# Reading a nanobody interface on a FeoA-like domain

## The surface in question

The part of the target considered here is a mixed patch. Strand residues Val14, Gly15 and Pro16 lie in it with Ala30, Thr31, Ile81 and Glu82, and the loop residues Ser32 and Ala33 lead into a helix that begins around Pro34 and Gly35. A second helical stretch supplies Arg76, Thr79 and Arg80. The patch therefore offers small and nonpolar surface, exposed backbone, and positive charge from the arginines, with Glu82 and Asp19 as negative points.

The target is a FeoA-like domain-containing protein from Corynebacterium, annotated as a ferrous iron transporter; the sequence may be one domain of it.

Target sequence: MPHSPTTFGAQSSVGPLSDAPIGSPLTVAATSAPGLTRRLAELGIRPGVTVTVIQHTSGGGRVIDTGSARYAIDHRTLTRIEVHHHD

The binder is a nanobody, a single antibody domain that usually makes contact through three loops, CDR1, CDR2 and CDR3. Residues are numbered sequentially along each chain shown, not by an antibody scheme.

Starting binder: QVQLQESGGGLVQAGGSLRLSCAVSGSISRIEDTDWYRQAPGKQRELVASLSSDGSTDYADSVKGRFTITRDNAKNTVYLQMNSLKPEDTAVYYCHAIAIPRGEYPRPRFYWGQGTQVTVSS

The predicted pose of the binder on its target:
């Protein structure tokens, strides 16, 4: 997500997807962790795409809408998906 | 506050090698995951290499066998050794980390470096 910022923190009003509010469209900035990035890309969750949290699930998980499908994603995985507000 | 600073980029001939460094500075409790991304002009940013806190690694298929990510915990520095470089590797390379800053509430946060240019001539 280094398009414009002098520091990343100056533009990060939403950081990990695990902290994102329901309903706001968000742009994926990065995914992290070996193996996970590949699996998320197979689901259409990759840098540059828009996702929306549509509900919370138990254990801190969330249902994520990618525009083409919905996926239940566990809390730990959500902490590895960096997002910021859709411009 | 935590900052990432890349170095080691430059111009190199195809087949050559470069080693990128990413120094992580500031008040850090620990670094969890570290990654290298790259972005070529007109292309989307792509993950190149990833190293998790447990030592496991992963690489983009296009660099597998040529690039190696490592970390020196004593120096809080992440490296990307790039061998057998190709013109297609030309891009700005960005260090990215998930780290827990020191302070009241330990919570993972994302950090980006400013990038370093790598140019591979044929």
């Amino acid at each position: 997500m280094p398009h414009s910022p002098t520091t990343f923190g100056a533009q990060s009003s939403v950081g990990p997807l695990s902290d994102a509010p329901i309903g706001s469209p968000l742009t994926v900035a990065a995914t992290s962790a070996p193996g996970l990035t590949r699996r998320l890309a197979e689901l259409g969750i990759r840098p540059g795409v828009t996702v929306t949290v549509i509900q919370h699930t138990s254990g801190g998980g969330r249902v994520i809408d990618t525009g083409s499908a919905r996926y239940a994603i566990d809390h730990r995985t959500l902490t590895r998906i960096e997002v910021h507000h859709h411009d | 506050q935590v900052q990432l600073q890349e170095s080691g980029g430059g111009l190199v001939q195809a087949g050559g090698s470069l080693r990128l460094s990413c120094a992580v500075s500031g008040s850090i409790s620990r670094i969890e995951d570290t990654d290298w991304y790259r972005q070529a002009p007109g292309k989307q940013r792509e993950l190149v290499a990833s190293l998790s806190s447990d030592g496991s690694t992963d690489y983009a298929d296009s660099v597998k066998g040529r690039f190696t990510i490592t970390r020196d915990n004593a120096k809080n520095t992440v490296y990307l050794q790039m061998n057998s470089l190709k013109p297609e590797d030309t891009a700005v390379y960005y260090c990215h980390a998930i780290a827990i800053p020191r302070g009241e509430y330990p919570r993972p946060r994302f950090y980006w470096g400013q990038g370093t240019q790598v140019t591979v001539s044929s």

Every structure and outcome below was computed, not measured, so experiments could tell a different story. Each variant was compared with the reference, meaning the best design up to that point, and replaced it only if it ranked higher. The starting design was the first reference, and the modelling gave it no dependable placement on the target.

## CDR3, the long loop

The first variant carried Phe110Trp, near the end of CDR3. Predicted binding was weaker, and the reference stayed as it was. Tryptophan is a larger aromatic than phenylalanine, but neither version had a placement that could be trusted, so the contacts do not explain the drop.

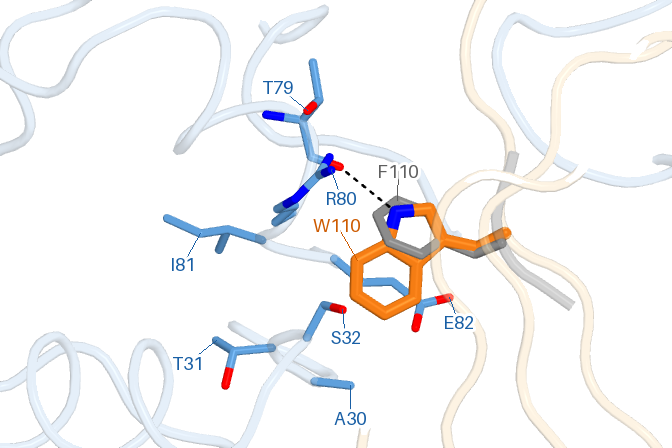
Phe110Trp in close-up, with the old side chain in gray, the new one in orange and target residues including Ser32, Thr79, Arg80 and Glu82 in blue. In every panel, a dashed line is a polar contact in that particular model; only those that persist from model to model count as bonds in the text.

Next came Pro108Ile + Phe110His, also in CDR3. The calculation disfavored the pair, so the reference was kept. One substitution replaced a rigid proline with a branched aliphatic residue, and the other exchanged an aromatic hydrocarbon ring for a smaller, more polar one. With no reliable contacts before or after, the loss cannot be assigned to either.

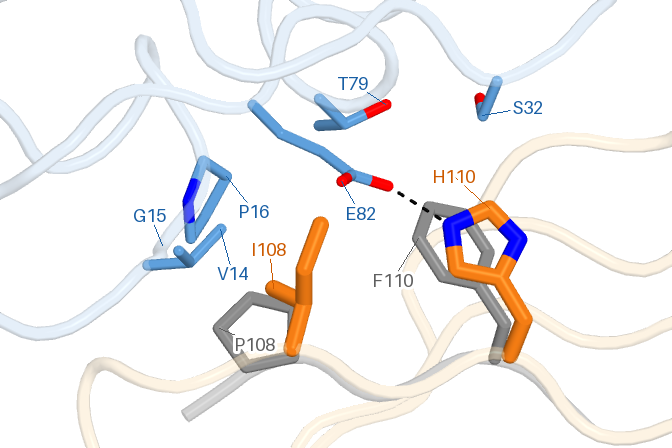
Pro108Ile + Phe110His, with the old binder laid onto the new pose, near target residues Val14, Gly15, Pro16, Ser32, Thr79 and Glu82.

Pro108Leu was then tried by itself. It was predicted to weaken binding, and the reference did not change. Leucine is flexible and greasy where proline is rigid, but here too the models gave no firm contacts from which to draw a reason.

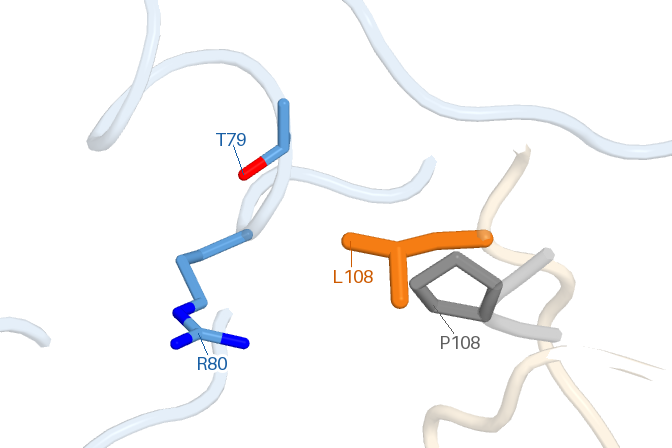
Pro108Leu in close-up, with target residues Thr79 and Arg80.

Ile98Leu followed, a substitution nearer the start of CDR3. Predicted binding was far stronger, and this variant became the new reference. Leucine and isoleucine have the same atoms and differ only in where the side chain branches. Where Ile98 had no dependable contact, Leu98 sat against the target's Thr79 and Arg80. The leucine shape may suit that spot better, although the older model is too uncertain for a direct comparison.

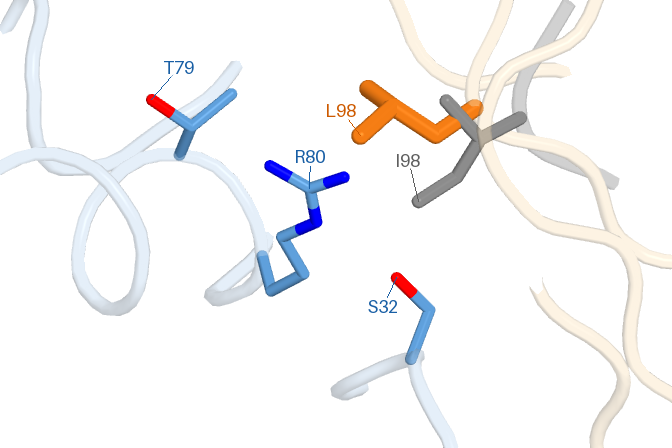
Ile98Leu in close-up, with target residues Ser32, Thr79 and Arg80.

## CDR2 and CDR1, beside the loop and the arginines

Ser50Ile changed a CDR2 residue. The calculation disfavored it strongly, and the Ile98Leu design remained the reference. In that reference, Ser50 lay against the target's Pro34; with isoleucine, the modelling no longer found a reliable arrangement. A likely reason is size, since isoleucine is much bulkier than serine.

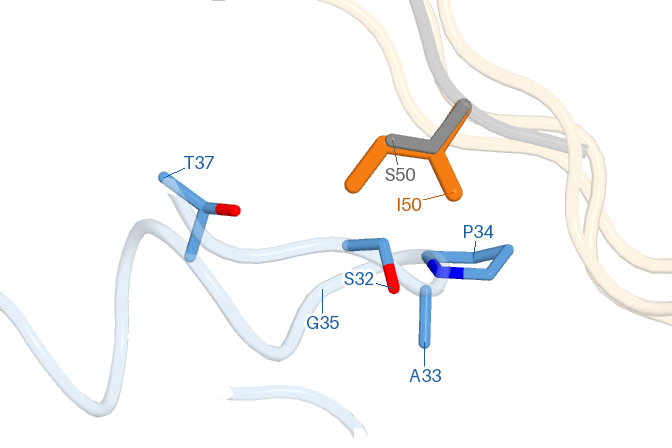
Ser50Ile, with the variant laid onto the earlier design's pose, near target residues Ser32, Ala33, Pro34, Gly35 and Thr37.

Asp33Tyr + Phe110His touched CDR1 and CDR3 together. Predicted binding was much weaker, and the reference stood. Asp33 had formed a salt bridge with the target's Arg80 and rested against Ser32 and Ala33, while Phe110 had covered Gly15, Pro16, Arg80, Ile81 and Glu82. Neither replacement kept a dependable contact. Tyrosine lacks aspartate's negative charge, and histidine is a smaller, more polar ring than phenylalanine; either change could have contributed, and the pair does not separate them.

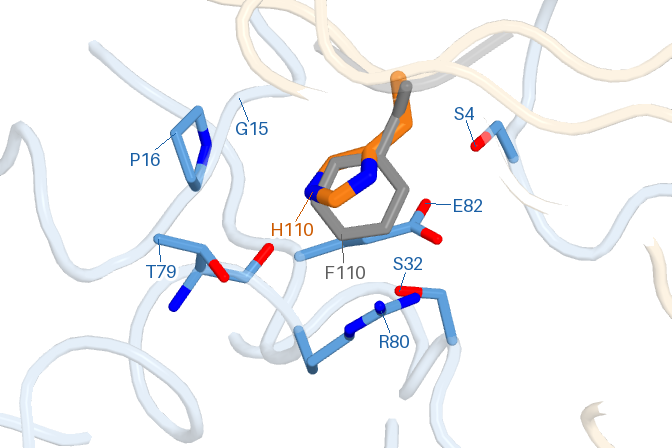
The Phe110His part of the variant, with target residues Ser4, Gly15, Pro16, Ser32, Thr79, Arg80 and Glu82.

Ser50Lys returned to CDR2. It was predicted to weaken binding by a large margin, leaving the reference in place. Serine's contact with the target's Pro34 was gone, and no trustworthy placement took over. Lysine is long and positively charged, so both its bulk and its charge may be unwelcome on a patch that already holds arginines.

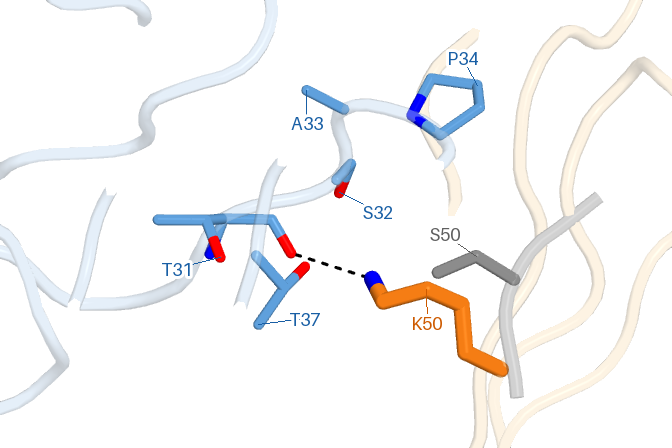
Ser50Lys in close-up, with target residues Thr31, Ser32, Ala33, Pro34 and Thr37.

With Ser50Arg, at the same position, predicted binding again fell far below that of the reference, which was retained. This time there were contacts to read. The Arg50 side chain hydrogen-bonded to the target's backbone at Ser32 and lay along Arg80, placing like charges close together. The binder also shifted: Pro108 met Pro16, and Arg109 gained a salt bridge with Asp19 and a contact with His85, but Asp33 lost Ala33, Asp35 lost Ser32 and Tyr37 lost Ala30. The new contacts apparently did not repay the cost of fitting a large, positive side chain there.

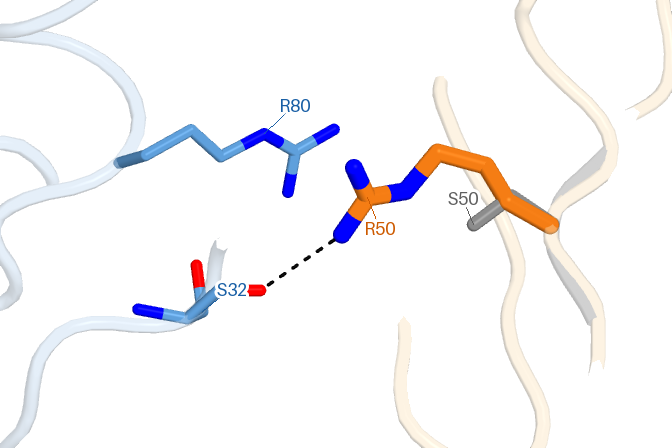
Ser50Arg, with the old binder laid onto the new pose, near target residues Ser32 and Arg80.

Asp33Arg + Ser56Arg placed arginines in CDR1 and CDR2. The pair was strongly disfavored by the calculation, and the reference held. Asp33's salt bridge with the target's Arg80 gave way to an arginine packed against that same residue, though Arg33 also hydrogen-bonded to Thr79, both to its side chain and to its backbone. Ser56 had touched Pro34; Arg56 lay against Arg76 instead. The whole pose differed. Like charges near both target arginines offer a plausible reason, but the two substitutions were not tested apart.

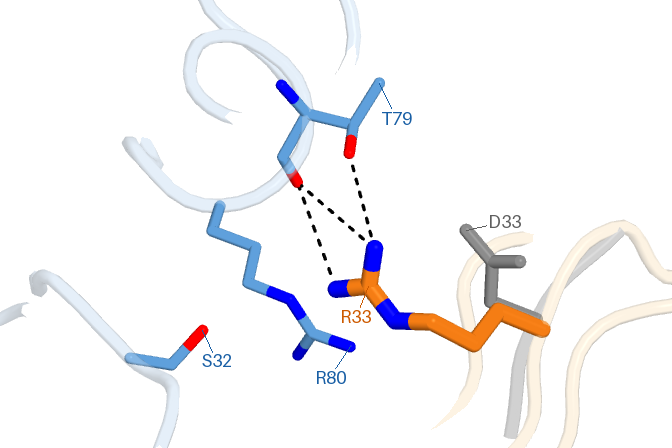
The Asp33Arg part of the variant, with the old binder laid onto the new pose, near target residues Ser32, Thr79 and Arg80.

Asp33Glu was a gentler change at the CDR1 position. Even so, predicted binding was far weaker, and the reference was unchanged. The salt bridge with the target's Arg80 and the packing on Ser32 and Ala33 had no reliable counterpart in the variant. Glutamate keeps the negative charge but is longer, which suggests that charge alone is not enough and that side-chain length matters too.

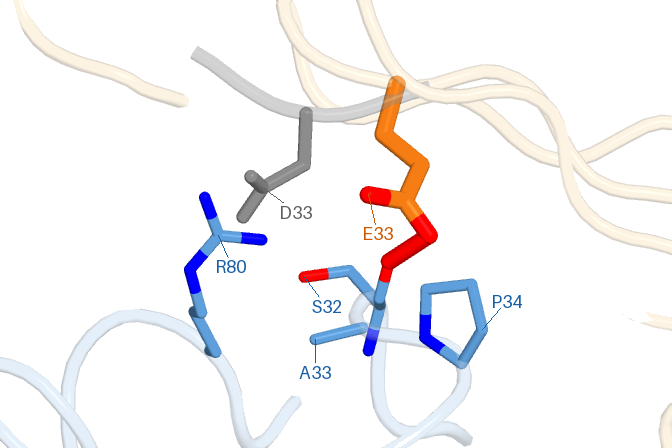
Asp33Glu in close-up, with target residues Ser32, Ala33, Pro34 and Arg80.

## The far end of CDR3

Arg109Lys swapped one positive residue for another. Predicted binding was about the same, so the reference stayed. Neither side chain held a steady contact with the target, which fits the lack of effect.

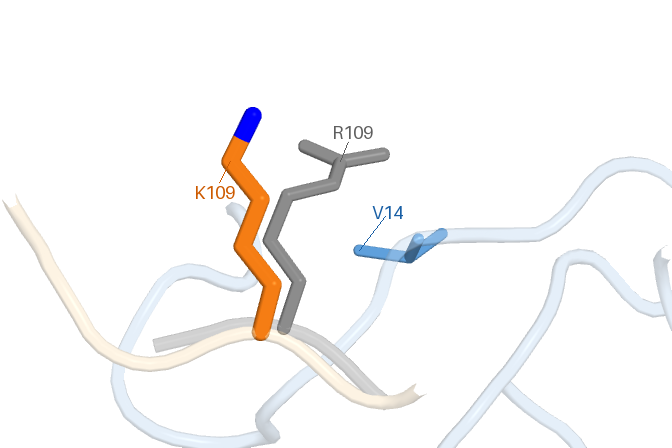
Arg109Lys in close-up, with target residue Val14.

Pro108Leu + Phe110Trp combined two CDR3 substitutions on the Ile98Leu background. The pair was predicted to strengthen binding, and it became the new reference. Leu108 kept proline's contact with the target's Thr79. Trp110 held on to Pro16, Arg80 and Glu82, gave up Gly15 and Ile81, and added Ser32 along with a side-chain hydrogen bond to the backbone of Thr79. Tryptophan can pair broad aromatic surface with a polar contact, which phenylalanine's side chain cannot.

Elsewhere, Asp33 gained a salt bridge with Arg76 but lost its packing on Ala33. Leu47 moved from Thr37 onto Ser32 and Ala33, and Arg45 lost a hydrogen bond to the backbone of Ala29. Each substitution had ranked worse alone on the starting design, so the gain belongs to the pair in this background, with no way to divide it.

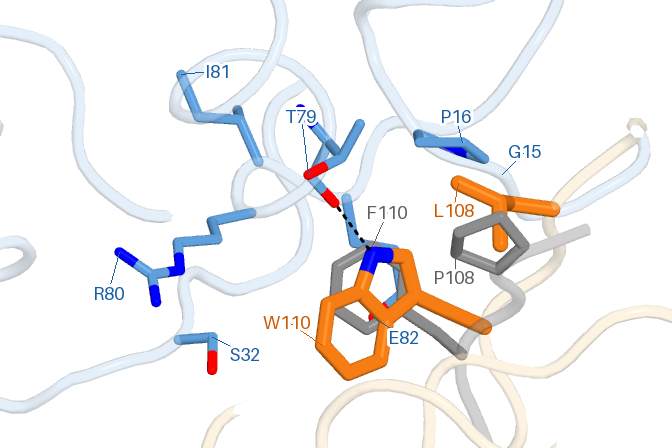
Pro108Leu + Phe110Trp in close-up, with target residues Gly15, Pro16, Ser32, Thr79, Arg80, Ile81 and Glu82.

## CDR2 and the base of CDR3

Ser53Gln altered a CDR2 residue at the margin of the interface. The calculation saw essentially no difference, and the reference was kept. Serine and glutamine each made only slight contact with the target's Arg76, so the longer polar side chain appears to have little influence here.

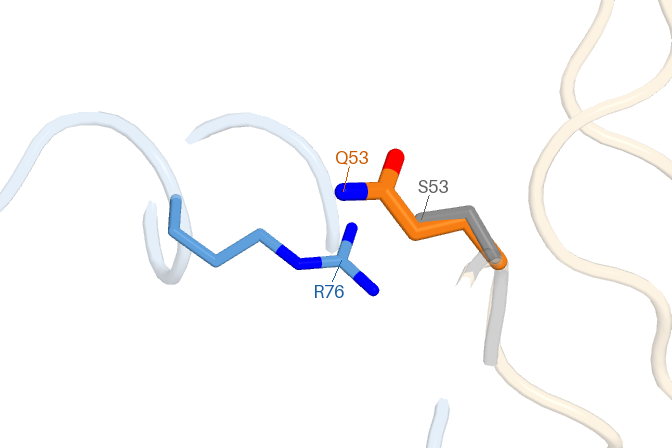
Ser53Gln in close-up, with target residue Arg76.

Ser52Ala + Arg109Gly paired CDR2 with CDR3. Predicted binding dropped sharply, and the reference remained. Ser52 had hydrogen-bonded to the target's Arg80, whereas Arg109 had only grazed Pro16. Alanine has no hydroxyl with which to keep that bond, a plausible source of some of the loss, but glycine's effect on the loop cannot be excluded.

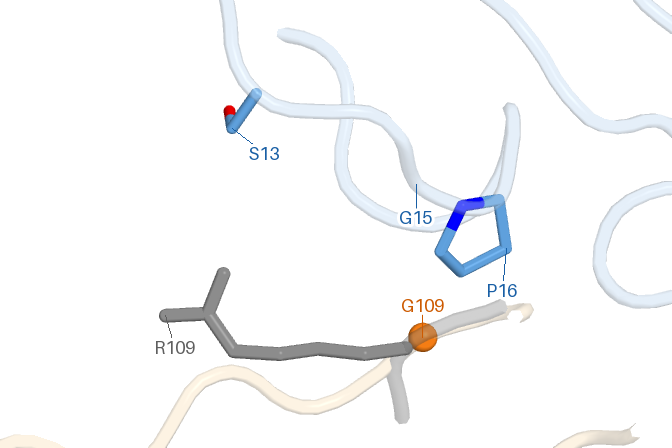
The Arg109Gly part of the variant, laid onto the earlier design's pose, near target residues Ser13, Gly15 and Pro16.

Asp58Tyr + His96Asn changed CDR2 and the start of CDR3. It was heavily disfavored by the calculation, and the reference stood. Asp58 had packed on the target's Pro34, its side chain hydrogen-bonding to the backbone of Gly35, and His96 had hydrogen-bonded to Glu82. Neither replacement had a dependable contact. Tyrosine is larger and uncharged, which may not suit the space aspartate filled, but the share due to each substitution is unknown.

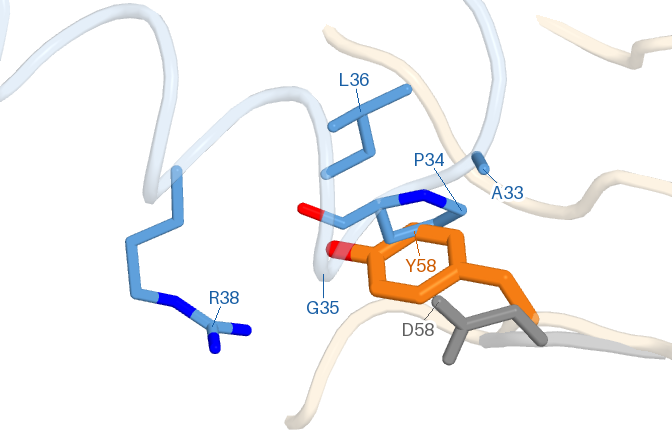
The Asp58Tyr part of the variant, laid onto the earlier design's pose, near target residues Ala33, Pro34, Gly35, Leu36 and Arg38.

Asp58Glu tested the CDR2 position alone. It was predicted to weaken binding greatly, and the reference was not replaced. Aspartate's contacts with the target's Pro34 and Gly35 were not reliably recovered. As the charge is the same, the extra length of glutamate is the likelier problem.

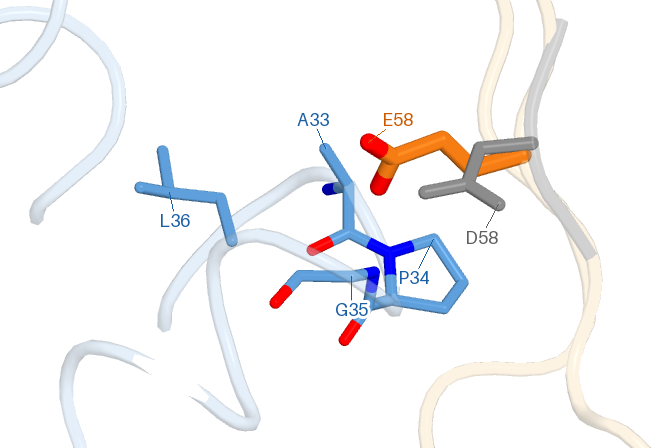
Asp58Glu, with the variant laid onto the earlier design's pose, near target residues Ala33, Pro34, Gly35 and Leu36.

## The assembled interface

The best design overall was the one carrying Ile98Leu, Pro108Leu and Phe110Trp. Its predicted binding was far stronger than that of the starting design, and its modelled placement was confident.

Final binder: QVQLQESGGGLVQAGGSLRLSCAVSGSISRIEDTDWYRQAPGKQRELVASLSSDGSTDYADSVKGRFTITRDNAKNTVYLQMNSLKPEDTAVYYCHALAIPRGEYPRLRWYWGQGTQVTVSS

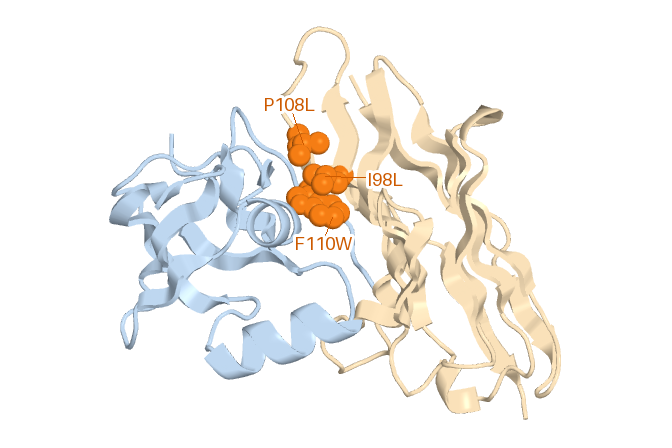
The whole final complex, with the target in pale blue, the binder in pale orange, and the side chains that differ from the start shown as orange spheres.

## What this target wants from a binder

The predictions favor short, acidic side chains at binder positions 33 and 58. Asp33 answers the target's arginines and Asp58 reaches the backbone at Gly35; glutamate was much worse at either position, even alone. Tyrosine at both, and arginine at 33, also ranked far lower, though only in combinations.

Position 50 favors a small residue. Serine sits close to Ala33 in the final model, and isoleucine, lysine and arginine each cost a great deal. Extra positive charge near the target's Arg76 and Arg80 looks best avoided.

In CDR3, the predictions favor leucine at 98 and, as a pair on that background, leucine at 108 with tryptophan at 110. Histidine at 110 appeared only in losing pairs, so the case against it is suggestive.

Ser52 and His96 are worth keeping for their modelled hydrogen bonds to Arg80 and Glu82, although neither was tested alone. Asp35, Tyr37, Leu47, Arg107 and Trp112 also touch the target in the final model but were never varied. Position 53 tolerated glutamine, and 109 tolerated lysine on the earlier reference, so the predictions give little reason to look for gains from similar swaps there.